The target was a DUF2442 domain-containing protein from Cyanobacteriota, or possibly one domain of it: MLTAENVYQTTCYQRQGNELVNAQNCTVTLQYEHPDNGLDWKIVTLSGELYHYRNLGAGIELWSHLTQQWTPVKITDWFPEKEGILCWDNFCADWQEIPLD

The starting binder was a nanobody: QVQLVETGGGLVQPGGSLRLSCTASGFSFFFFAMNWVRQAPGKGLEWLSGISGSGEHTYYADSVKGRFTISRDNAKNTLYLQMNSLQPDDTAVYFCAKQNKPGVLKRDLEAFDIWGQGTQVTVSS

Predicted complex (target, then binder):
């Protein structure tokens, strides 16, 4: 991967309470940033939204372009009706087929 | 290389406690549910407990509910099992096991793709 990033297609959603809505295709780009446990990734939705996340070990943060700061997100990683869904605040994606191992 | 290593087993008297640890390496630990499974002498594998990647959801087999507590420290890539009120029937080799896909919380043993080598727990007076 000298010139290309790890890029995957999946489905993104918005969370409303216990429901997943507004399904759309999205692209996940993974970038390795720290040798221990750090992961940086971007998700671009078909509608053109960009989410830039990182995990430096203990939690997940979203990049805020407005404040130029990383902000913590609430993680929801259990949905009784649908497996493989990870939500960060109310933005969600299906991670089942993204190779993280 | 993807690896799980259990520690913390040993000999304990009935009613005693032990805490098992499982250190993970080679994969993005926080994305995967983790599980504890045991095998008593001459018996099959018995799923005991699972925990979601974030640690926010835990679940237990009826046989250990109320006595065992699963937890994880994602900053240390470590899974734990606190075992209290141990009885001779808890004697077994204890394994940690990784769920095969991110964000999946199945308790089927066939869905666990990487297992540790196990740590022996013996409960005996």

The site combined hydrophobic strand residues of the target, including Leu39, Trp41, Leu86 and Trp88, with loops carrying Trp78, Trp95, Leu100 and the acidic Asp77, Glu83, Glu97 and Asp101. The nanobody's first binding loop, CDR1, lay against the hydrophobic group. CDR2 met target Asp77 and Trp78, while CDR3 reached across Glu83, Gly84 and the end of the target chain.

Residues are numbered sequentially along each chain, with no antibody numbering scheme. All structures and changes in binding were computed, and none was confirmed by measurement. Each candidate was built on and compared with the best design so far, called the working design.

## Candidate 1: positions 30 and 31

With p.Phe30Val/p.Phe31Ile, predicted binding was reduced. Binder Phe30 had rested against target Trp41, Asn55 and Ile60, and Phe31 had nestled among Leu39, Trp41, Leu86, Trp88, Trp95 and Leu100. The candidate could not be placed reliably on the target, but smaller, branched side chains probably filled this surface less well than the rings.

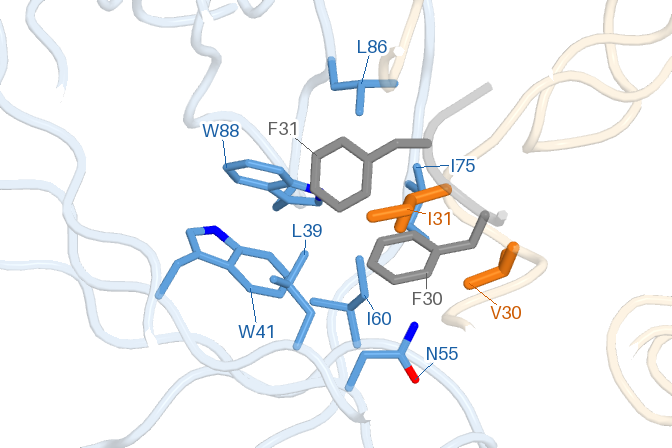
The p.Phe30Val/p.Phe31Ile mutations near target Trp41, Ile60 and Trp88, with old side chains in gray, new ones in orange and target residues in blue. These views use one predicted model apiece and draw its polar contacts as dashes; a bond that most other predictions lack is treated as absent in the text.

## Candidate 2: positions 28 and 57

The p.Ser28Thr/p.His57Arg candidate was predicted to bind worse. Binder Ser28 had shared a backbone hydrogen bond with target Leu100, and binder His57 had leaned on target Trp78. The new contacts were uncertain. Arginine may have suited the tryptophan less well than a compact ring did, though either mutation could have been responsible.

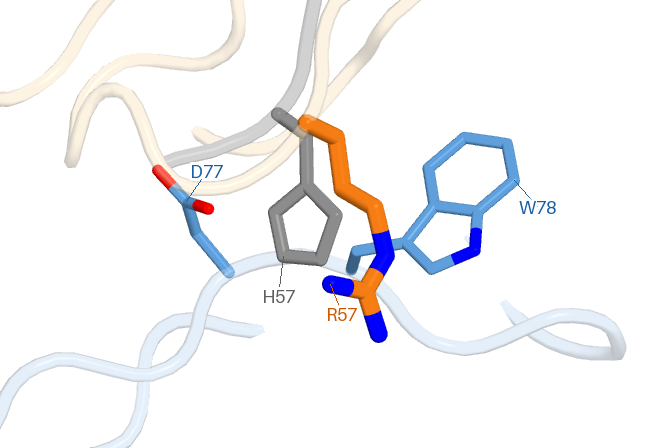
The p.His57Arg mutation beside target Asp77 and Trp78.

## Candidate 3: positions 52 and 106

After p.Ser52Phe/p.Lys106Arg, the modelled interface improved. Binder position 52 traded a hydrogen bond to target Asp77 for packing against both Asp77 and Trp78. Binder Arg106 kept the lysine's contact with target Glu83 and added a salt bridge.

The aromatic packing, the charge pair or both apparently outweighed losses elsewhere: binder Ser28 lost its backbone bond to target Leu100, and binder Phe32 and Lys98 stopped packing against target Asp101. Both mutations entered the working design.

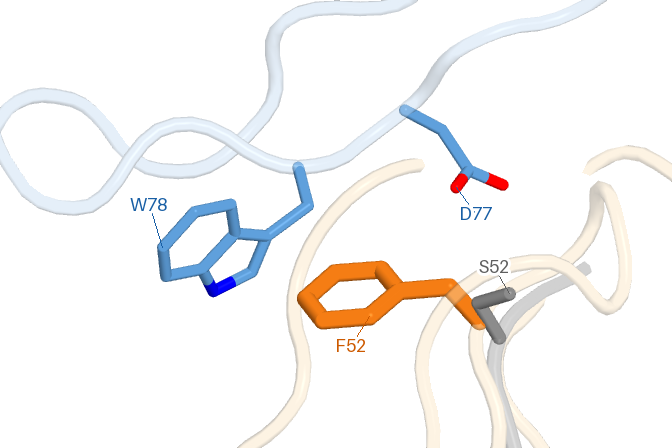
The p.Ser52Phe mutation beside target Asp77 and Trp78.

## Candidate 4: positions 31 and 54

The pair p.Phe31Met/p.Ser54Tyr made the modelled interaction much weaker. Binder Ser54 had touched target Ile75 and hydrogen-bonded to Asp77 through both backbone and side chain. No dependable structure emerged, but tyrosine was unlikely to reproduce that short polar contact, and methionine removed the ring from the target's hydrophobic cluster.

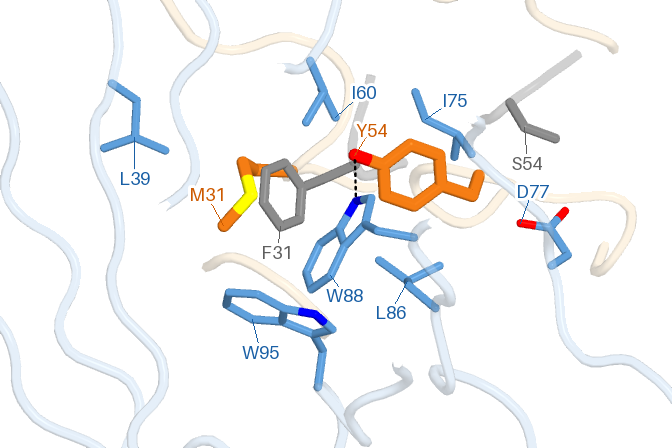
The p.Phe31Met/p.Ser54Tyr mutations with target Ile75, Asp77, Leu86 and Trp88.

## Candidate 5: positions 31 and 102

With p.Phe31Arg/p.Pro102Leu, the modelled interface deteriorated sharply. Binder Pro102 had sat against target Trp95, Gln96 and Leu100, sharing part of the surface used by binder Phe31. The new arrangement was unresolved. A charge among hydrophobic residues would be costly, and losing proline may have loosened CDR3.

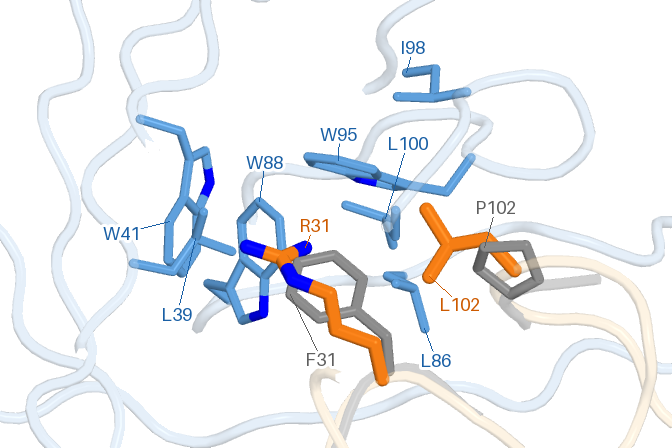
The p.Phe31Arg/p.Pro102Leu mutations, overlaid on the working design's pose, near target Leu86, Trp95 and Leu100.

## Candidate 6: positions 57 and 103

The p.His57Met/p.Gly103Val candidate was predicted to bind far worse, and its position on the target was uncertain. Binder Gly103 had formed a backbone-to-backbone hydrogen bond with target Gly84. Glycine allows close approaches and unusual backbone angles, which valine may have prevented. Replacing the histidine next to target Trp78 could also have contributed.

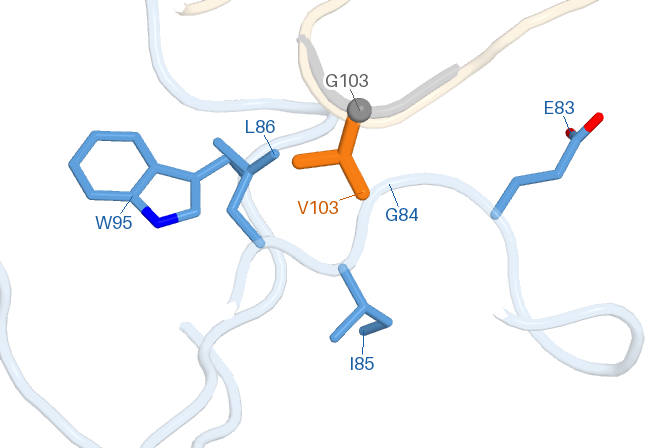
The p.Gly103Val mutation, overlaid on the working design's pose, near target Gly84, Ile85 and Trp95.

## Candidate 7: positions 52 and 104

For p.Phe52Asn/p.Val104His, predicted binding was greatly reduced. Binder Phe52 had covered target Asp77 and Trp78, while binder Val104 had met target Glu83 and Gln96. Both replacements were more polar and may have packed poorly, although there was no trustworthy model of their contacts.

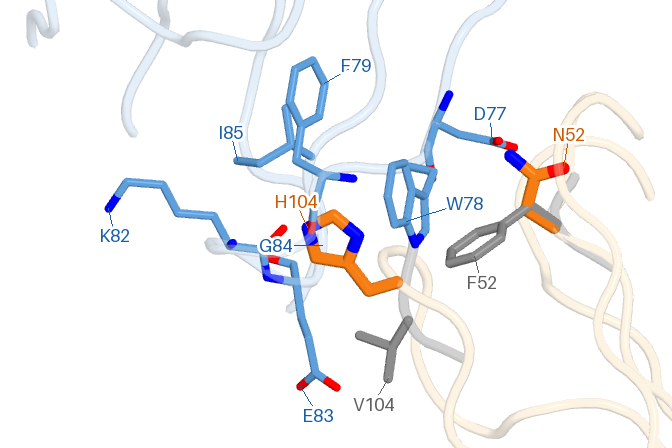
The p.Phe52Asn/p.Val104His mutations, superimposed on the working design's pose, with target Asp77, Trp78 and Glu83.

## Candidate 8: positions 52 and 103

Introducing p.Phe52Met/p.Gly103Pro left the modelled interaction much weaker, with no clear binding geometry. Methionine kept binder position 52 hydrophobic but offered no ring to target Trp78. Proline restricts the backbone and lacks an amide hydrogen, so it plausibly disturbed the bond to target Gly84.

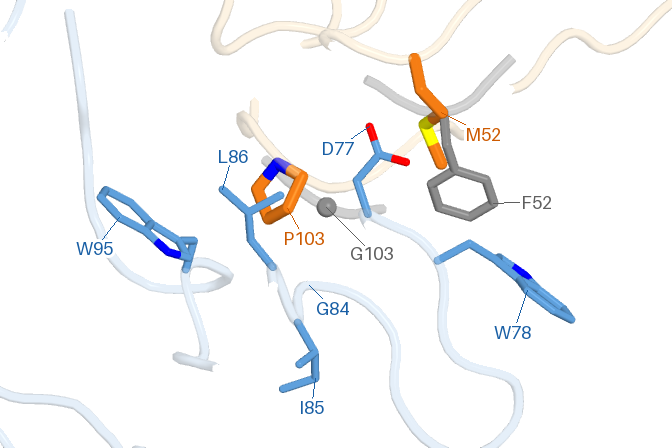
The p.Phe52Met/p.Gly103Pro mutations near target Asp77, Trp78 and Gly84.

## Candidate 9: positions 26, 31, 52 and 103

Under p.Gly26Arg/p.Phe31Leu/p.Phe52Arg/p.Gly103Trp, the modelled interface deteriorated severely. Binder Gly26 had only grazed target Asp101, but the other positions had engaged the target's hydrophobic cluster, Trp78 and Gly84. Losing both phenylalanines while putting a bulky side chain at a backbone contact probably asked too much, though the new complex was too uncertain to show it.

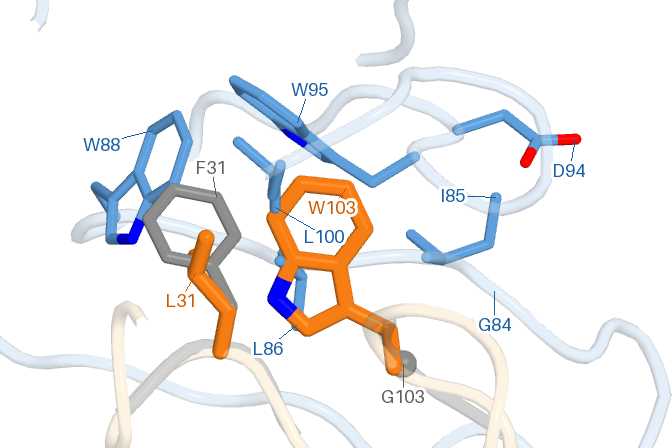
The p.Phe31Leu/p.Gly103Trp mutations, overlaid on the working design's pose, with target Gly84, Leu86 and Trp95.

## Candidate 10: positions 26, 31, 104 and 105

The combination p.Gly26Lys/p.Phe31Ser/p.Val104Thr/p.Leu105Phe was predicted to bind much worse and yielded no reliable placement. Binder Gly26 and Leu105 had been only marginally in contact with target Asp101 and Glu83. The likelier costs were a small, polar serine in the hydrophobic cluster and a hydroxyl where valine had packed against target Glu83 and Gln96.

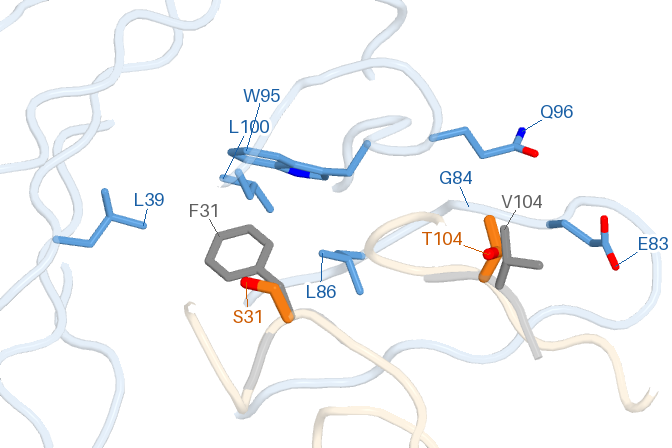
The p.Phe31Ser/p.Val104Thr mutations, superimposed on the working design's pose, near target Glu83, Leu86 and Gln96.

## Candidate 11: positions 52 and 106

With p.Phe52Ser/p.Arg106Gly, the modelled interaction got weaker. Returning to serine removed the ring that had lain on target Asp77 and Trp78, and glycine could not form a salt bridge with target Glu83. The new contacts were unresolved, but the result agreed with candidate 3, again without separating the two positions.

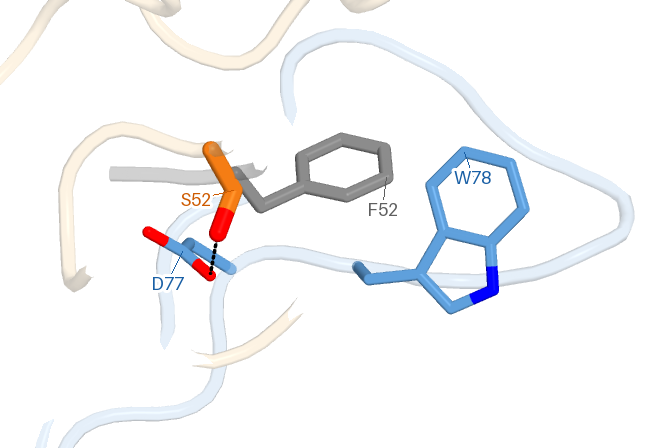
The p.Phe52Ser mutation beside target Asp77 and Trp78.

## Candidate 12: positions 32 and 108

For p.Phe32Tyr/p.Asp108Glu, predicted binding was improved. Binder Tyr32 packed against target Leu100 as phenylalanine had, and neither acid at binder position 108 made a lasting contact with the target. The contacts did not explain the gain from these conservative mutations. Both were carried forward.

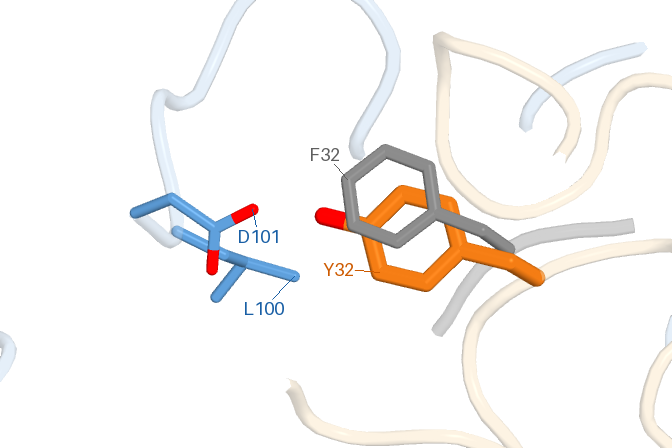
The p.Phe32Tyr mutation next to target Leu100 and Asp101.

## Candidate 13: positions 30, 59, 102 and 106

The set p.Phe30Ala/p.Tyr59Phe/p.Pro102Gln/p.Arg106Lys greatly reduced predicted binding. In the working design, binder Phe30 had met target Asn55 and Ile60, and binder Tyr59 had hydrogen-bonded to target Trp78. Binder Pro102 had rested on target Trp95 and Leu100, with the arginine paired to target Glu83.

Alanine offered little to pack with, phenylalanine lacked tyrosine's hydroxyl, and glutamine lacked proline's rigidity. Without a dependable structure, the possible costs could not be told apart.

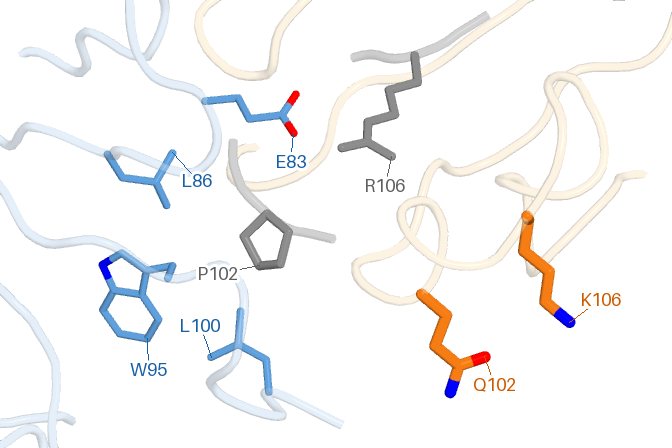
The p.Pro102Gln/p.Arg106Lys mutations, overlaid on the working design's pose, with target Glu83, Trp95 and Leu100.

## Candidate 14: positions 52, 57, 102 and 106

After p.Phe52Ser/p.His57Arg/p.Pro102Val/p.Arg106Gly, the modelled interface deteriorated greatly, and its geometry was unclear. As in candidate 11, the binder lost a ring beside target Trp78 and the charge facing target Glu83. Also replacing the histidine on target Trp78 and the proline on target Trp95 may have deepened the loss.

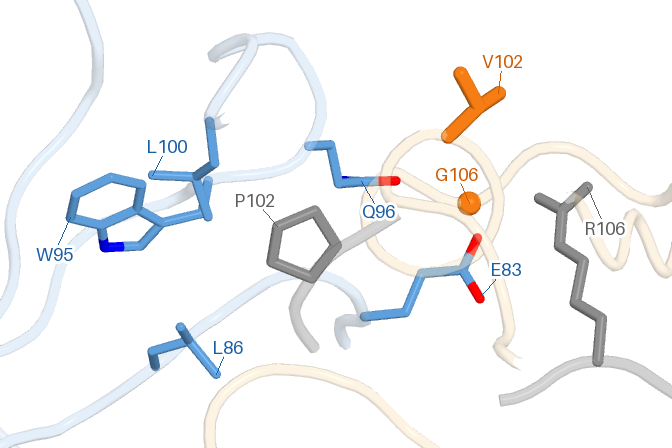
The p.Pro102Val/p.Arg106Gly mutations, superimposed on the working design's pose, near target Glu83, Trp95 and Leu100.

## Candidate 15: positions 28, 30, 99 and 113

With p.Ser28Ala/p.Phe30Trp/p.Gln99Asn/p.Asp113Asn, the modelled interaction got stronger. Binder Ser28 had only brushed target Leu39, whereas Ala28 packed against target Leu100 and restored the backbone bond to it. The larger ring at binder position 30 met target Gly59 and Ile75 instead of Asn55 and Ile60. Position 99 had no steady target contact before or after.

Binder Asp113 had also lacked a steady partner, but Asn113 hydrogen-bonded to target Asp101. A neutral amide plausibly suited that acidic neighbour better than another acid. Elsewhere, binder Phe27 and Tyr32 gained packing against target Asp101, and Tyr32 bonded to the backbone of target Leu100, although binder Pro102 lost its contact with that leucine. All four mutations were kept, and none could be credited alone.

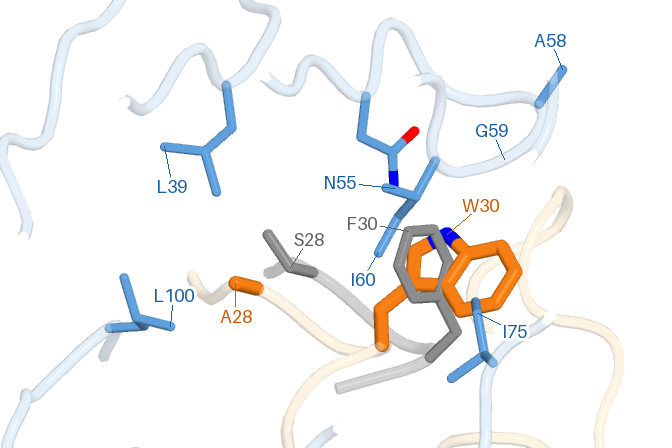
The p.Ser28Ala/p.Phe30Trp mutations with target Gly59, Ile60, Ile75 and Leu100.

## Candidate 16: positions 31 and 102

The p.Phe31Met/p.Pro102Ser candidate was predicted to bind far worse. Binder Phe31 had still occupied the hydrophobic cluster, with binder Pro102 against target Trp95 and Gln96. The replacements could not be located with confidence, but exchanging two rings for more flexible residues probably loosened the fit around target Trp95.

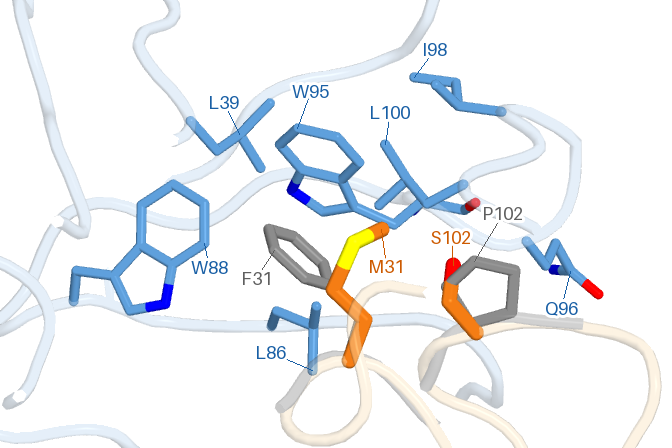
The p.Phe31Met/p.Pro102Ser mutations, overlaid on the working design's pose, near target Trp88, Trp95 and Gln96.

## Candidate 17: positions 31 and 53

For p.Phe31Val/p.Gly53Tyr, predicted binding was reduced. Binder Val31 reached target Leu86 and Leu100 but lost the phenylalanine's contacts with Leu39, Trp41, Trp88 and Trp95. Binder Tyr53 exchanged glycine's backbone bond to target Asp77 for packing against Ile75, Asp77 and Leu86, plus hydrogen bonds to the target backbone at Thr76 and Cys87.

Binder Trp30 shifted from target Ile75 to Leu39 and Trp41, and binder Glu56 came near the like-charged target Asp77. The tyrosine's new contacts apparently could not offset the emptier cluster and possible repulsion.

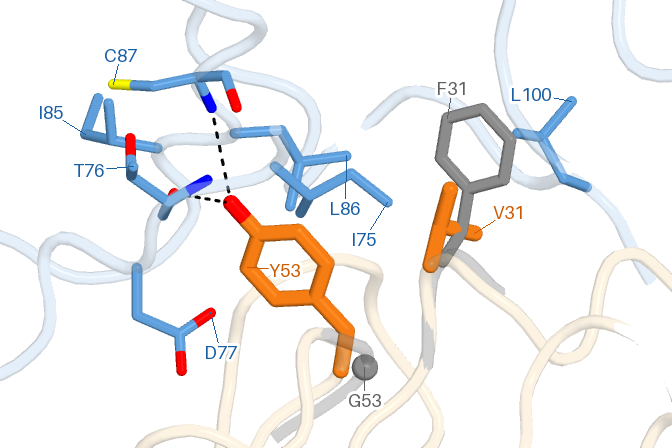
The p.Phe31Val/p.Gly53Tyr mutations with target Ile75, Asp77, Leu86 and Leu100.

## Candidate 18: positions 103 and 106

The pair p.Gly103Leu/p.Arg106Gly made the modelled interaction far weaker. Leucine may have crowded the backbone contact with target Gly84, while glycine removed the charge paired with target Glu83. The candidate's own contacts remained uncertain.

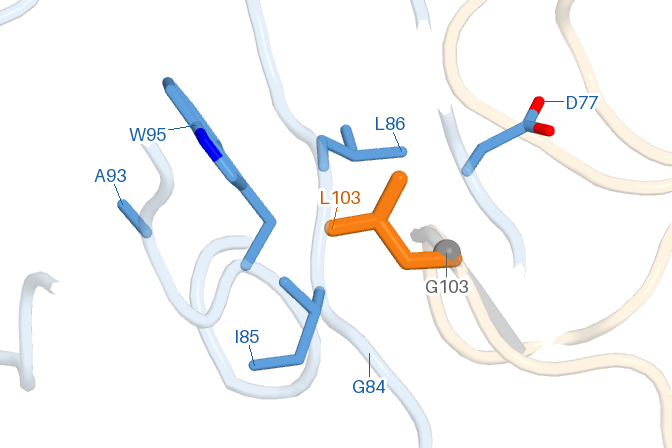
The p.Gly103Leu mutation, superimposed on the working design's pose, near target Gly84, Leu86 and Trp95.

## The final design and what the predictions favored

Candidate 15 was the best design overall: QVQLVETGGGLVQPGGSLRLSCTASGFAFWFYAMNWVRQAPGKGLEWLSGIFGSGEHTYYADSVKGRFTISRDNAKNTLYLQMNSLQPDDTAVYFCAKNNKPGVLRRELEAFNIWGQGTQVTVSS

It carried p.Ser28Ala/p.Phe30Trp/p.Phe32Tyr/p.Ser52Phe/p.Gln99Asn/p.Lys106Arg/p.Asp108Glu/p.Asp113Asn and was predicted to bind far better than the starting nanobody. Confidence in its modelled interface was moderate.

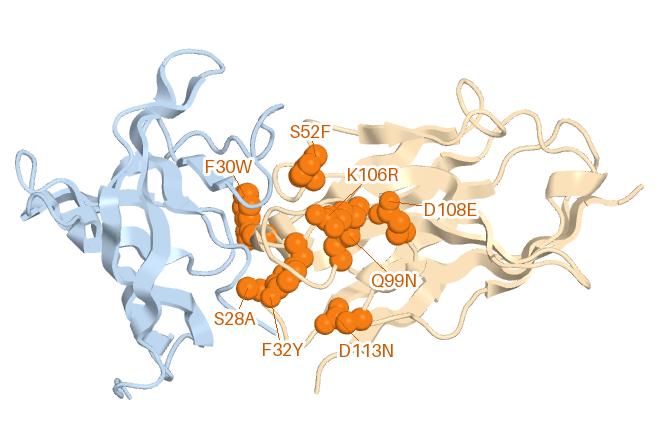
The whole final complex, with the target in pale blue, the binder in pale orange and side chains that differ from the start as orange spheres.

Because mutations always came in groups, the preferences at single positions are inferences. In the binder's CDR1, the predictions favored aromatic side chains: Phe31 in the target's leucine and tryptophan cluster, flanked by Trp30 and Tyr32. A small Ala28 paired its backbone with target Leu100.

In CDR2, they favored small residues, Gly53 and Ser54, to hydrogen-bond with target Asp77, and the rings of Phe52, His57 and Tyr59 around target Trp78. In CDR3, they favored rigid Pro102 against target Trp95, Gly103 against the target backbone at Gly84, and compact Val104 alongside. The target's Glu83, Glu97 and Asp101 were matched by positive charges on binder Arg106, Lys101 and Lys98, respectively, with neutral Asn113 also serving target Asp101.

The changes to avoid were removing the ring at binder position 31, replacing Pro102, adding a side chain at 103, and stripping away Phe52 or Arg106. Every candidate that included one of these was predicted to bind worse.